# Reading a nanobody interface with a Caloramator DUF5615 protein

The target is a DUF5615 domain-containing protein from Caloramator, and the sequence shown may be one domain of it.

Target sequence: MIISIDDSLVDLYNQLKNLGYDVHKISENITSDAYIYSEKTTPLYKLNSMIEAKEGGSLMINCDNMDLKDIIYSIHHKTYTPLF

Starting nanobody: QVQLQESGGGLVQAGGSLRLSCAASRSSLRIVYANWYRQPPGMQRELVATIDDDDTTNYADSVKGRFTISRDRARNTVYLQMNSLKPEDTGVYYCNAYLQEGGSRPLYLYWGQGTQVTVSS

Here is the predicted structure of the unmutated complex.
Amino acid sequence: MIISIDDSLVDLYNQLKNLGYDVHKISENITSDAYIYSEKTTPLYKLNSMIEAKEGGSLMINCDNMDLKDIIYSIHHKTYTPLF
Amino acid sequence: QVQLQESGGGLVQAGGSLRLSCAASRSSLRIVYANWYRQPPGMQRELVATIDDDDTTNYADSVKGRFTISRDRARNTVYLQMNSLKPEDTGVYYCNAYLQEGGSRPLYLYWGQGTQVTVSS
Repeated sequence: MIISIDDSLVDLYNQLKNLGYDVHKISENITSDAYIYSEKTTPLYKLNSMIEAKEGGSLMINCDNMDLKDIIYSIHHKTYTPLF
Repeated sequence: QVQLQESGGGLVQAGGSLRLSCAASRSSLRIVYANWYRQPPGMQRELVATIDDDDTTNYADSVKGRFTISRDRARNTVYLQMNSLKPEDTGVYYCNAYLQEGGSRPLYLYWGQGTQVTVSS
């Protein structure tokens, strides 16, 4: 799983990297399975021009008002469409 | 699994019109932000039009005045009305959309399967 994160979210980037996630900065232009952003720094309309979805889809996580556990939960439950 | 279903493509003569549709597969999915891309034969996929959550639209210069992106929130569907079609508009048209299910925090960015548009001279 490849994760890209808003360049401004330095602490979150470091936390995820230390946990062993394959995390990159959005500025690296790596097509990712998940994108983590904050509306406070890079709102969705701006982000839309900066990213590229994977063929099978990409998860978009707005991390505002989320702690690390919430973010990790979202990463592991990639599809919020429950399947049996 | 298919989350976006495109339709409305086909063969049309130059000067003609087509309307493409992009529908979310379930009523629990809300289209927040949507893009239409196209891939001409032998070329890279290019952005054609965008519509955001407040219905603000943007268009590629090559289609301005001829194409209109719109949304029907009740039908959870995004449209691309294509008028005054030219042979250079030929290609596979893809819907790409940010979906929210049931007020969930994450959005999902999905591609549709593509629909062929062929404009003959």

The site comprises a target helix bearing L44, Y45 and N48, a strand that includes S58, L59 and M60, and neighboring loops. The nanobody's CDR1 loop faces the helix, while its CDR3 loop reaches the helix and runs alongside the strand. Residues are numbered sequentially along each chain, with no antibody numbering scheme.

Nothing here has been measured: all structures and outcomes are computed predictions. Each trial makes one or more substitutions in the incumbent, the best nanobody so far, and is judged against it.

## Trial 1

Problem: Only variants predicted to bind better are kept. Does E101D, in CDR3, qualify?

Solution: It doesn't; predicted binding goes down. Binder E101 has no consistent contact with the target, yet with the shorter aspartate the complex can no longer be placed reliably. The contacts do not explain this loss.

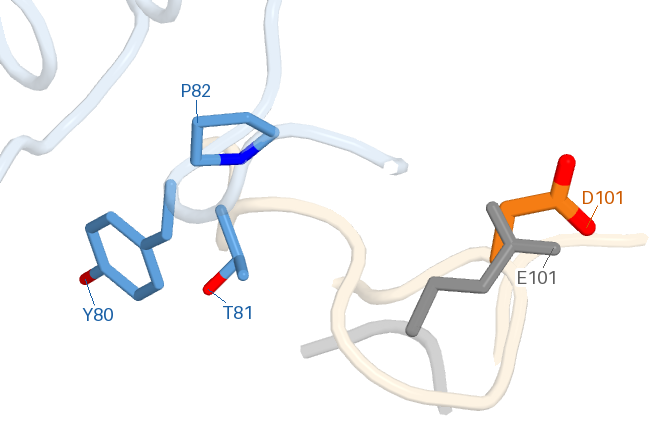
E101D near target Y80, T81 and P82, with the old side chain in gray, the new one in orange and target residues in blue. These views use one predicted model apiece and draw its polar contacts as dashes; some don't hold up in repeat predictions, and the text doesn't count them.

## Trial 2

Problem: Does the CDR3 variant Y108W gain or lose predicted affinity?

Solution: It gains predicted affinity. Binder Y108 rests against target L59 and K78. Tryptophan keeps these contacts and also reaches target G57 and S58, so its broader ring probably covers more of the strand and the loop leading into it. The Y108W variant becomes the incumbent.

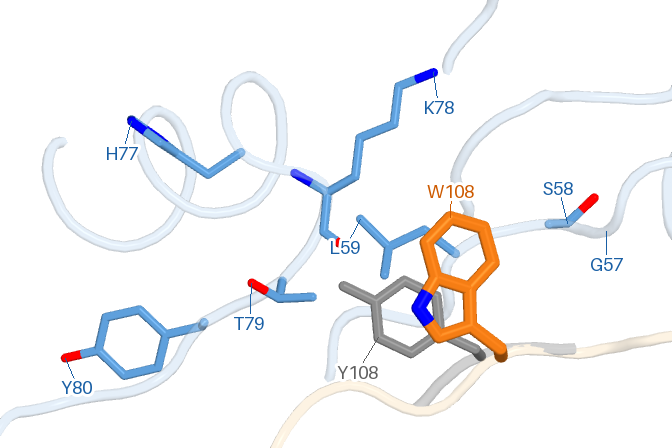
Y108W with target G57, S58, L59 and K78.

## Trial 3

Problem: Does Y98L/L107I/L109Q, all in CDR3, damage predicted binding?

Solution: It does; predicted binding suffers badly, and no dependable binding arrangement emerges. In the incumbent, Y98 touches target L44, N48 and M60 and hydrogen-bonds to N48. Binder L107 and L109 pair through their backbones with target M60 and S58, respectively, and both side chains lie against M60. The substitutions remove a ring and add polarity around this nonpolar patch, but their effects cannot be separated here.

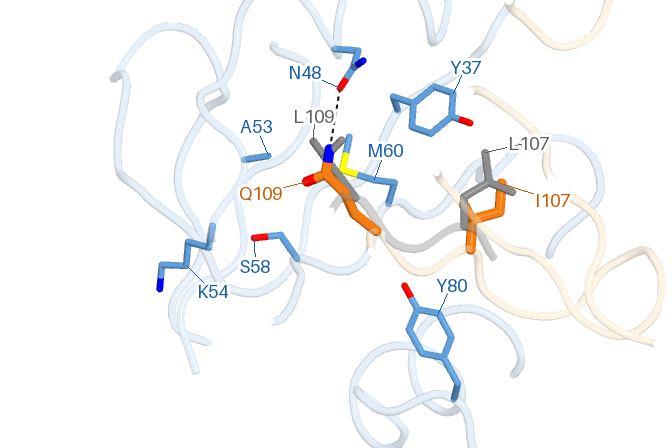
L107I and L109Q with target Y37, A53, S58 and M60.

## Trial 4

Problem: Does N35K, in CDR1, qualify as a predicted improvement?

Solution: It doesn't; predicted binding falls sharply. Binder N35 hydrogen-bonds to N48 on the target helix, whereas the lysine variant has no reliable placement. A long, charged side chain may fit poorly where a compact amide meets another amide.

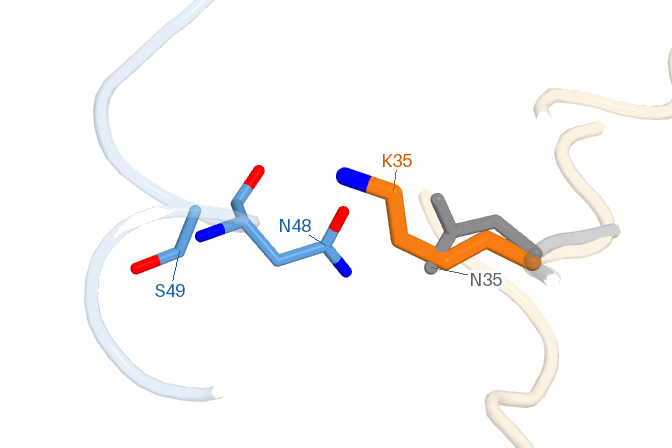
N35K, laid onto the earlier design's pose, with target N48 and S49.

## Trial 5

Problem: Is N35L/Y98R/Y110I, spanning CDR1 and CDR3, expected to gain or lose affinity?

Solution: It is expected to lose a great deal, and its position on the target becomes uncertain. Binder N35 and Y98 both hydrogen-bond to target N48, while Y110 lies over target G56 and G57. Leucine's side chain cannot hydrogen-bond, and arginine brings charge to a largely nonpolar spot. Either could contribute, as could losing the ring at 110.

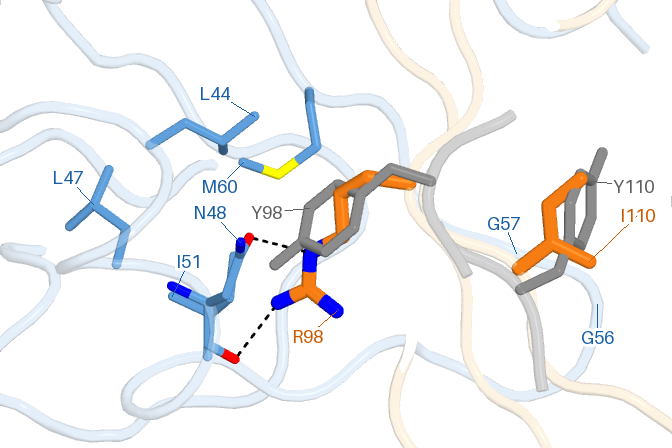
Y98R and Y110I with target L44, N48, G56, G57 and M60.

## Trial 6

Problem: Does L109V, in CDR3, harm modelled binding?

Solution: It does; modelled binding suffers severely. Binder L109 nestles among target I51, A53 and M60. Valine is also nonpolar, but it is shorter and branches next to the backbone, so it may fail to fill that space. No trustworthy complex emerges to check this.

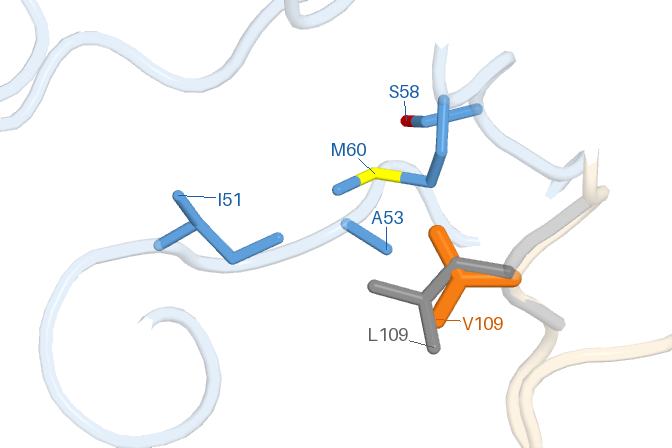
L109V with target I51, A53, S58 and M60.

## Trial 7

Problem: Does Y33T/N35K/Y98I, in CDR1 and CDR3, make the cut on predicted binding?

Solution: It doesn't; predicted binding goes down. At binder position 33, threonine gives up tyrosine's contact with target Y45 but hydrogen-bonds to target N48. K35 bonds to the backbone of target N48 and I51, and I98 keeps target L44 and M60 while losing N48.

Elsewhere, binder D52 meets target Y45, and binder L109 and W111 meet target E52, but binder R105 lets go of target D64 and M66. The loss is milder than with N35K alone, perhaps because smaller neighbors leave room for lysine.

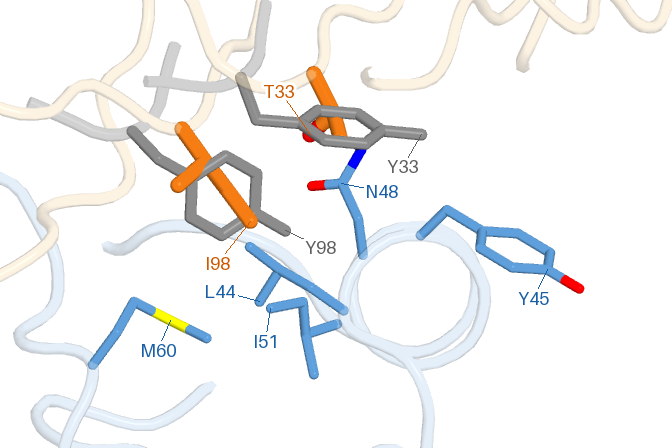
Y33T and Y98I with target L44, Y45, N48 and M60.

## Trial 8

Problem: Does predicted affinity rise or fall with R105W, in CDR3?

Solution: It falls steeply in the prediction. The incumbent's R105 hydrogen-bonds to the backbone of target N62 and D64 and leans on M66, while tryptophan finds no lasting contact. Arginine's flexible chain and hydrogen-bond donors appear to suit this stretch of backbone better than a rigid ring does.

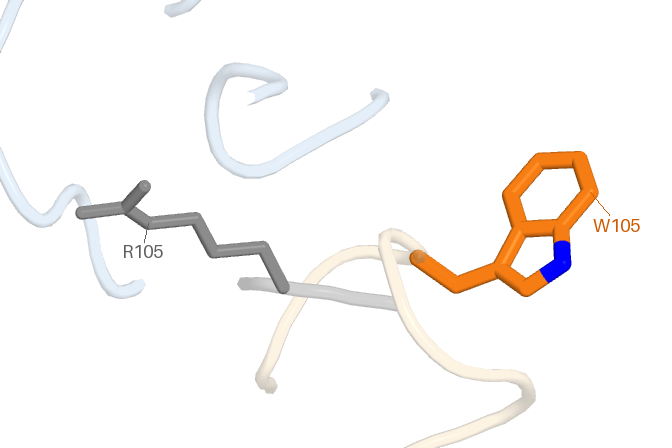
R105W, with the old binder laid onto the new pose and no target residue close enough to be drawn.

## Trial 9

Problem: Is Y98K, in CDR3, predicted to damage binding?

Solution: It is; predicted binding suffers greatly, with no reliable fit to the target. Binder Y98 offers a ring to target L44 and M60 and a hydrogen bond to N48. Lysine could donate a hydrogen bond, but it lacks the flat surface, and its charge is probably costly beside those nonpolar residues.

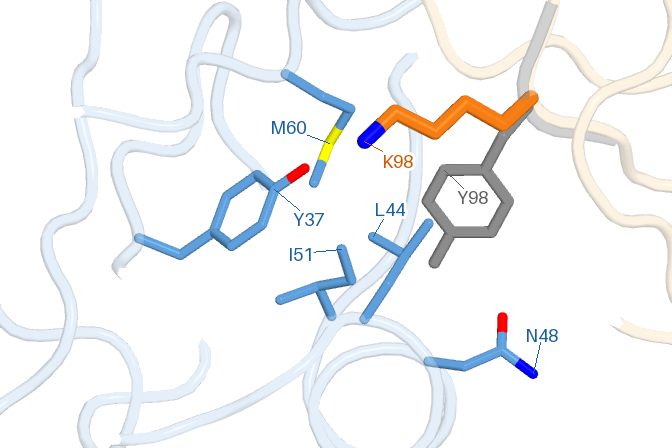
Y98K, laid onto the earlier design's pose, with target L44, N48, I51 and M60.

## Trial 10

Problem: Does L109I, in CDR3, earn a place by improving predicted binding?

Solution: It doesn't; predicted binding drops sharply, and the placement becomes unreliable. Isoleucine matches leucine in size but branches near the backbone, like valine. This suggests that the space among target I51, A53 and M60 selects for shape as well as nonpolar bulk.

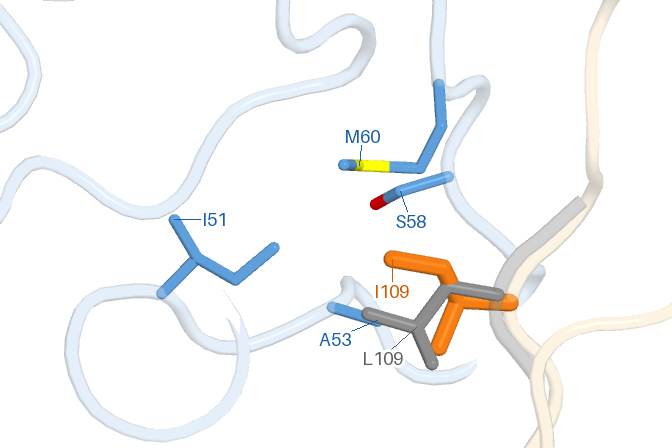
L109I with target I51, A53, S58 and M60.

## Trial 11

Problem: Does the L109Q variant gain or lose computed affinity?

Solution: It loses much of its computed affinity and has no settled position on the target. Glutamine avoids the early branch but brings a polar amide toward target I51, A53 and M60, which likely prefer hydrocarbon. This substitution causes a large loss even without its partners from trial 3.

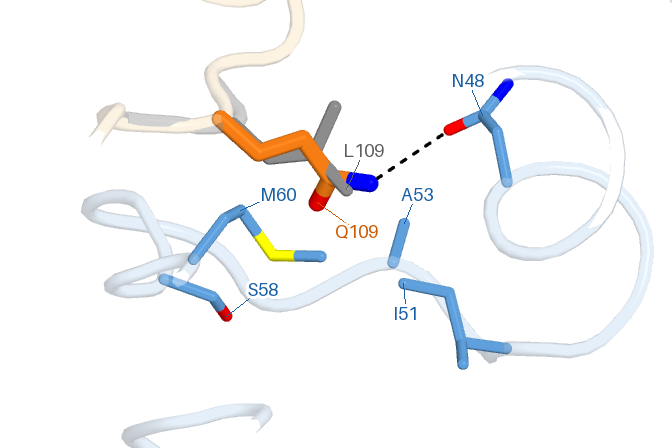
L109Q with target N48, I51, A53 and M60.

## Trial 12

Problem: Does N35T, in CDR1, weaken predicted binding?

Solution: It does; predicted binding suffers heavily, and the modelled complex is unreliable. Threonine is polar, but its hydroxyl sits close to the backbone and may not reach target N48 as asparagine does. With lysine also faring poorly, length and geometry seem to matter here.

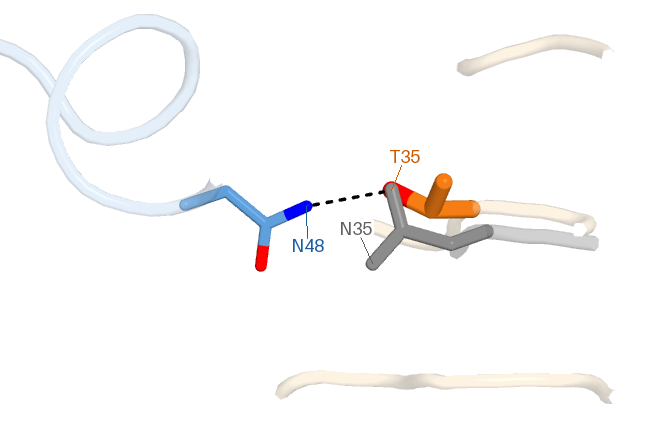
N35T with target N48.

## Trial 13

Problem: Does P106L, in CDR3, qualify on predicted binding?

Solution: It qualifies; predicted binding goes up. Binder P106 touches target L59 and T79. Leucine keeps L59 and trades T79 for I61 on the target strand and S74 on a helix. Its longer reach plausibly buries more nonpolar surface, and removing proline may also relax the backbone. P106L joins Y108W in the incumbent.

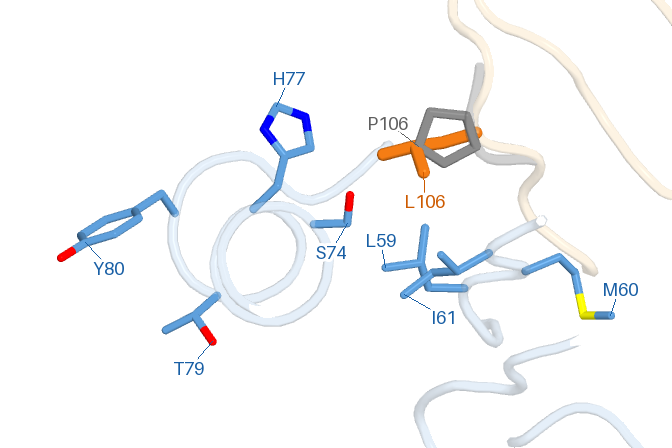
P106L with target L59, I61, S74 and T79.

## Trial 14

Problem: Is affinity predicted to rise or fall with L29I/Y33F/Y110V, spanning CDR1 and CDR3?

Solution: It is predicted to rise. Binder position 29 has no regular target contact before or after. F33 lies against target Y45 and N48 as tyrosine does, so the hydroxyl seems dispensable. V110 only grazes target G57, where Y110 covers G56 and G57. These contacts do not explain the gain, and no single substitution can be credited. All three enter the incumbent.

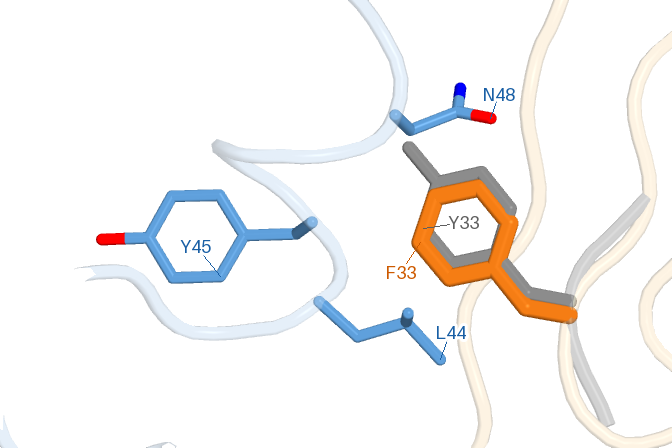
Y33F with target L44, Y45 and N48.

## Trial 15

Problem: Does Y98Q, in CDR3, hurt modelled binding?

Solution: It does; modelled binding suffers badly. Glutamine preserves the hydrogen bond to target N48 and the contact with M60, but loses tyrosine's packing against target L44 and N48. The hydrogen bond apparently cannot make up for the missing ring.

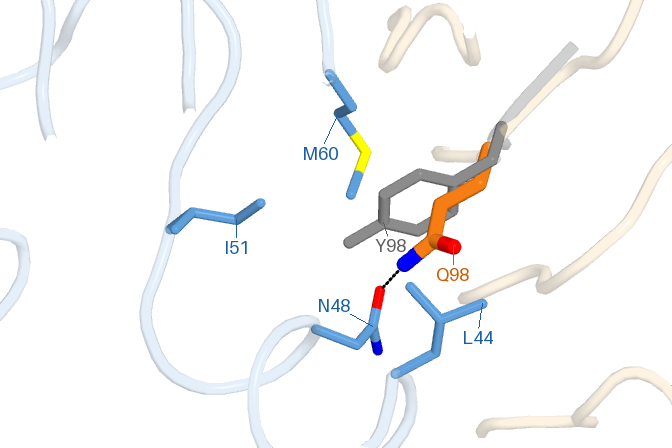
Y98Q with target L44, N48 and M60.

## Trial 16

Problem: In the present incumbent, does Y98K qualify as a predicted improvement?

Solution: It doesn't; predicted binding again falls sharply, with no credible placement. The substitutions adopted since trial 9 do not rescue it, which fits a local mismatch between lysine and the surface around target L44 and M60.

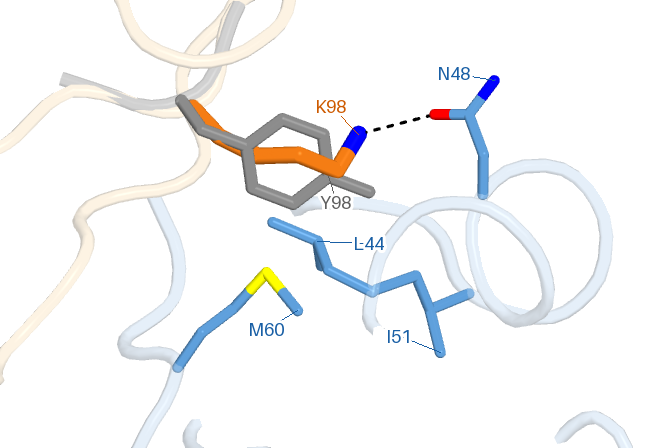
Y98K with target L44, N48, I51 and M60.

## Trial 17

Problem: Does R105L/L107I/L109I, all in CDR3, gain or lose predicted affinity?

Solution: It loses predicted affinity by a wide margin. Binder L105 retains none of arginine's contacts with target N62, D64 and M66. I107 keeps its backbone bond and packing with target M60. I109 still pairs with target S58 and touches A53 and M60, but misses I51. Strand pairing survives, so the lost side-chain contacts are likely causes, though their shares are unknown.

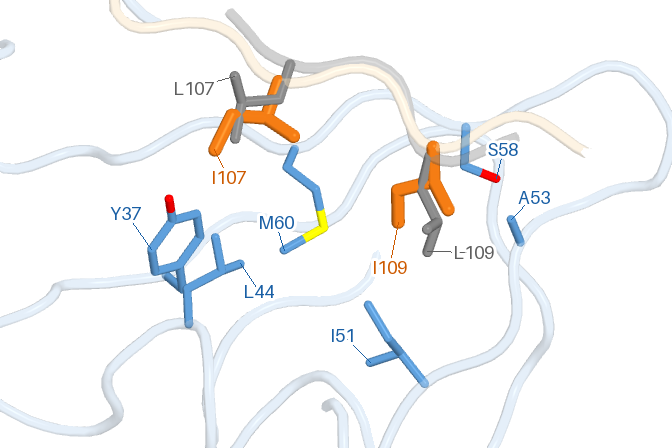
L107I and L109I with target I51, A53, S58 and M60.

## Trial 18

Problem: Is Y98W, in CDR3, expected to impair binding?

Solution: It is; predicted binding suffers. Tryptophan keeps tyrosine's contacts, including a hydrogen bond to target N48, and adds target Y37, L47 and I51. The added contacts do not explain the decline, although the larger ring may crowd the space between helix and strand.

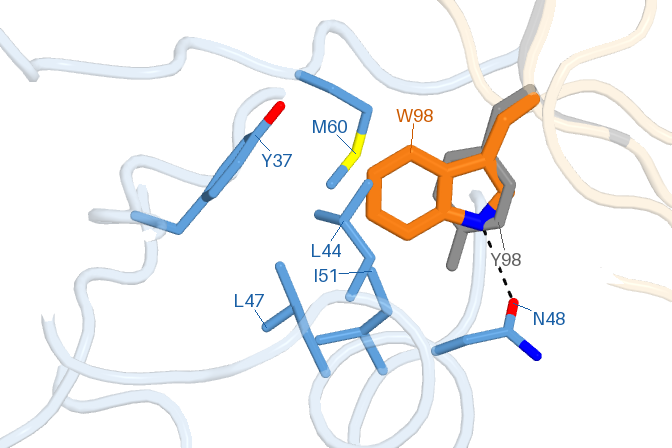
Y98W with target Y37, L44, L47, N48, I51 and M60.

## Trial 19

Problem: Does Y98F, in CDR3, clear the bar of better predicted binding?

Solution: It doesn't; predicted binding goes down. Phenylalanine stays against target L44, N48 and M60 and adds I51, while binder L107 gains contact with target L44. The hydrogen bond to target N48 disappears with the hydroxyl, the likeliest reason for the loss.

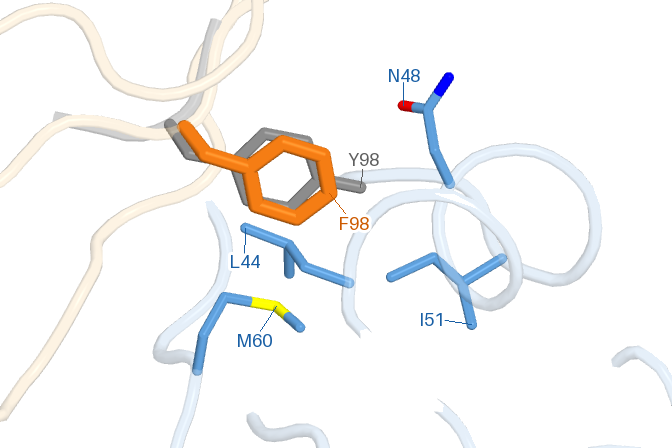
Y98F with target L44, N48, I51 and M60.

## The resulting design

The best design overall is the incumbent from trial 14, carrying L29I/Y33F/P106L/Y108W/Y110V. It is predicted to bind far better than the starting nanobody, and its interface is modelled with confidence.

Final nanobody: QVQLQESGGGLVQAGGSLRLSCAASRSSIRIVFANWYRQPPGMQRELVATIDDDDTTNYADSVKGRFTISRDRARNTVYLQMNSLKPEDTGVYYCNAYLQEGGSRLLWLVWGQGTQVTVSS

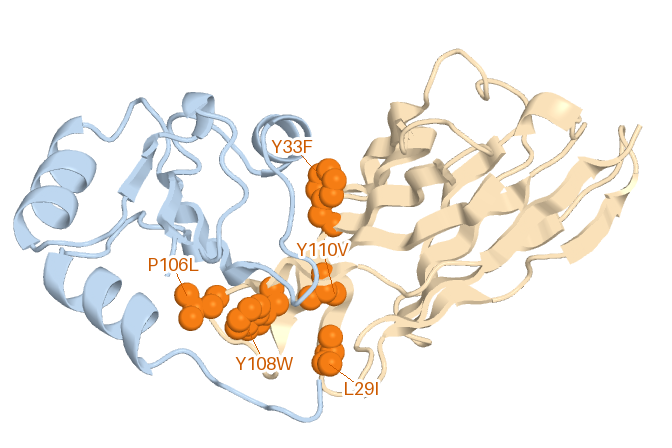
The final complex, with the target in pale blue, the binder in pale orange and side chains that differ from the start as orange spheres.

## What this target wants

At the target helix, the predictions favor binder N35 and Y98, both hydrogen-bonded to target N48. Tyrosine at 98 seems to combine the right ring size with a polar tip: other aromatics cost something, and lysine or glutamine costs much more. Binder position 33 accepts tyrosine or phenylalanine against target Y45.

Along the target strand, the predictions favor backbone pairing through binder 107 and 109, with leucine's particular shape at 109 among target I51, A53 and M60. Larger hydrophobic side chains help beside target L59, namely leucine at binder 106 and tryptophan at 108. Binder R105 holds the backbone of target N62 and D64. Framework residues W111 and Q3 touch target A53 and F84, respectively, but are untested.

The predictions argue against replacing binder N35 with lysine or threonine, putting charge at 98, trading R105 for a hydrophobic residue, or placing a polar or beta-branched side chain at 109. They also counsel care with conservative changes outside the visible contacts, as E101D shows.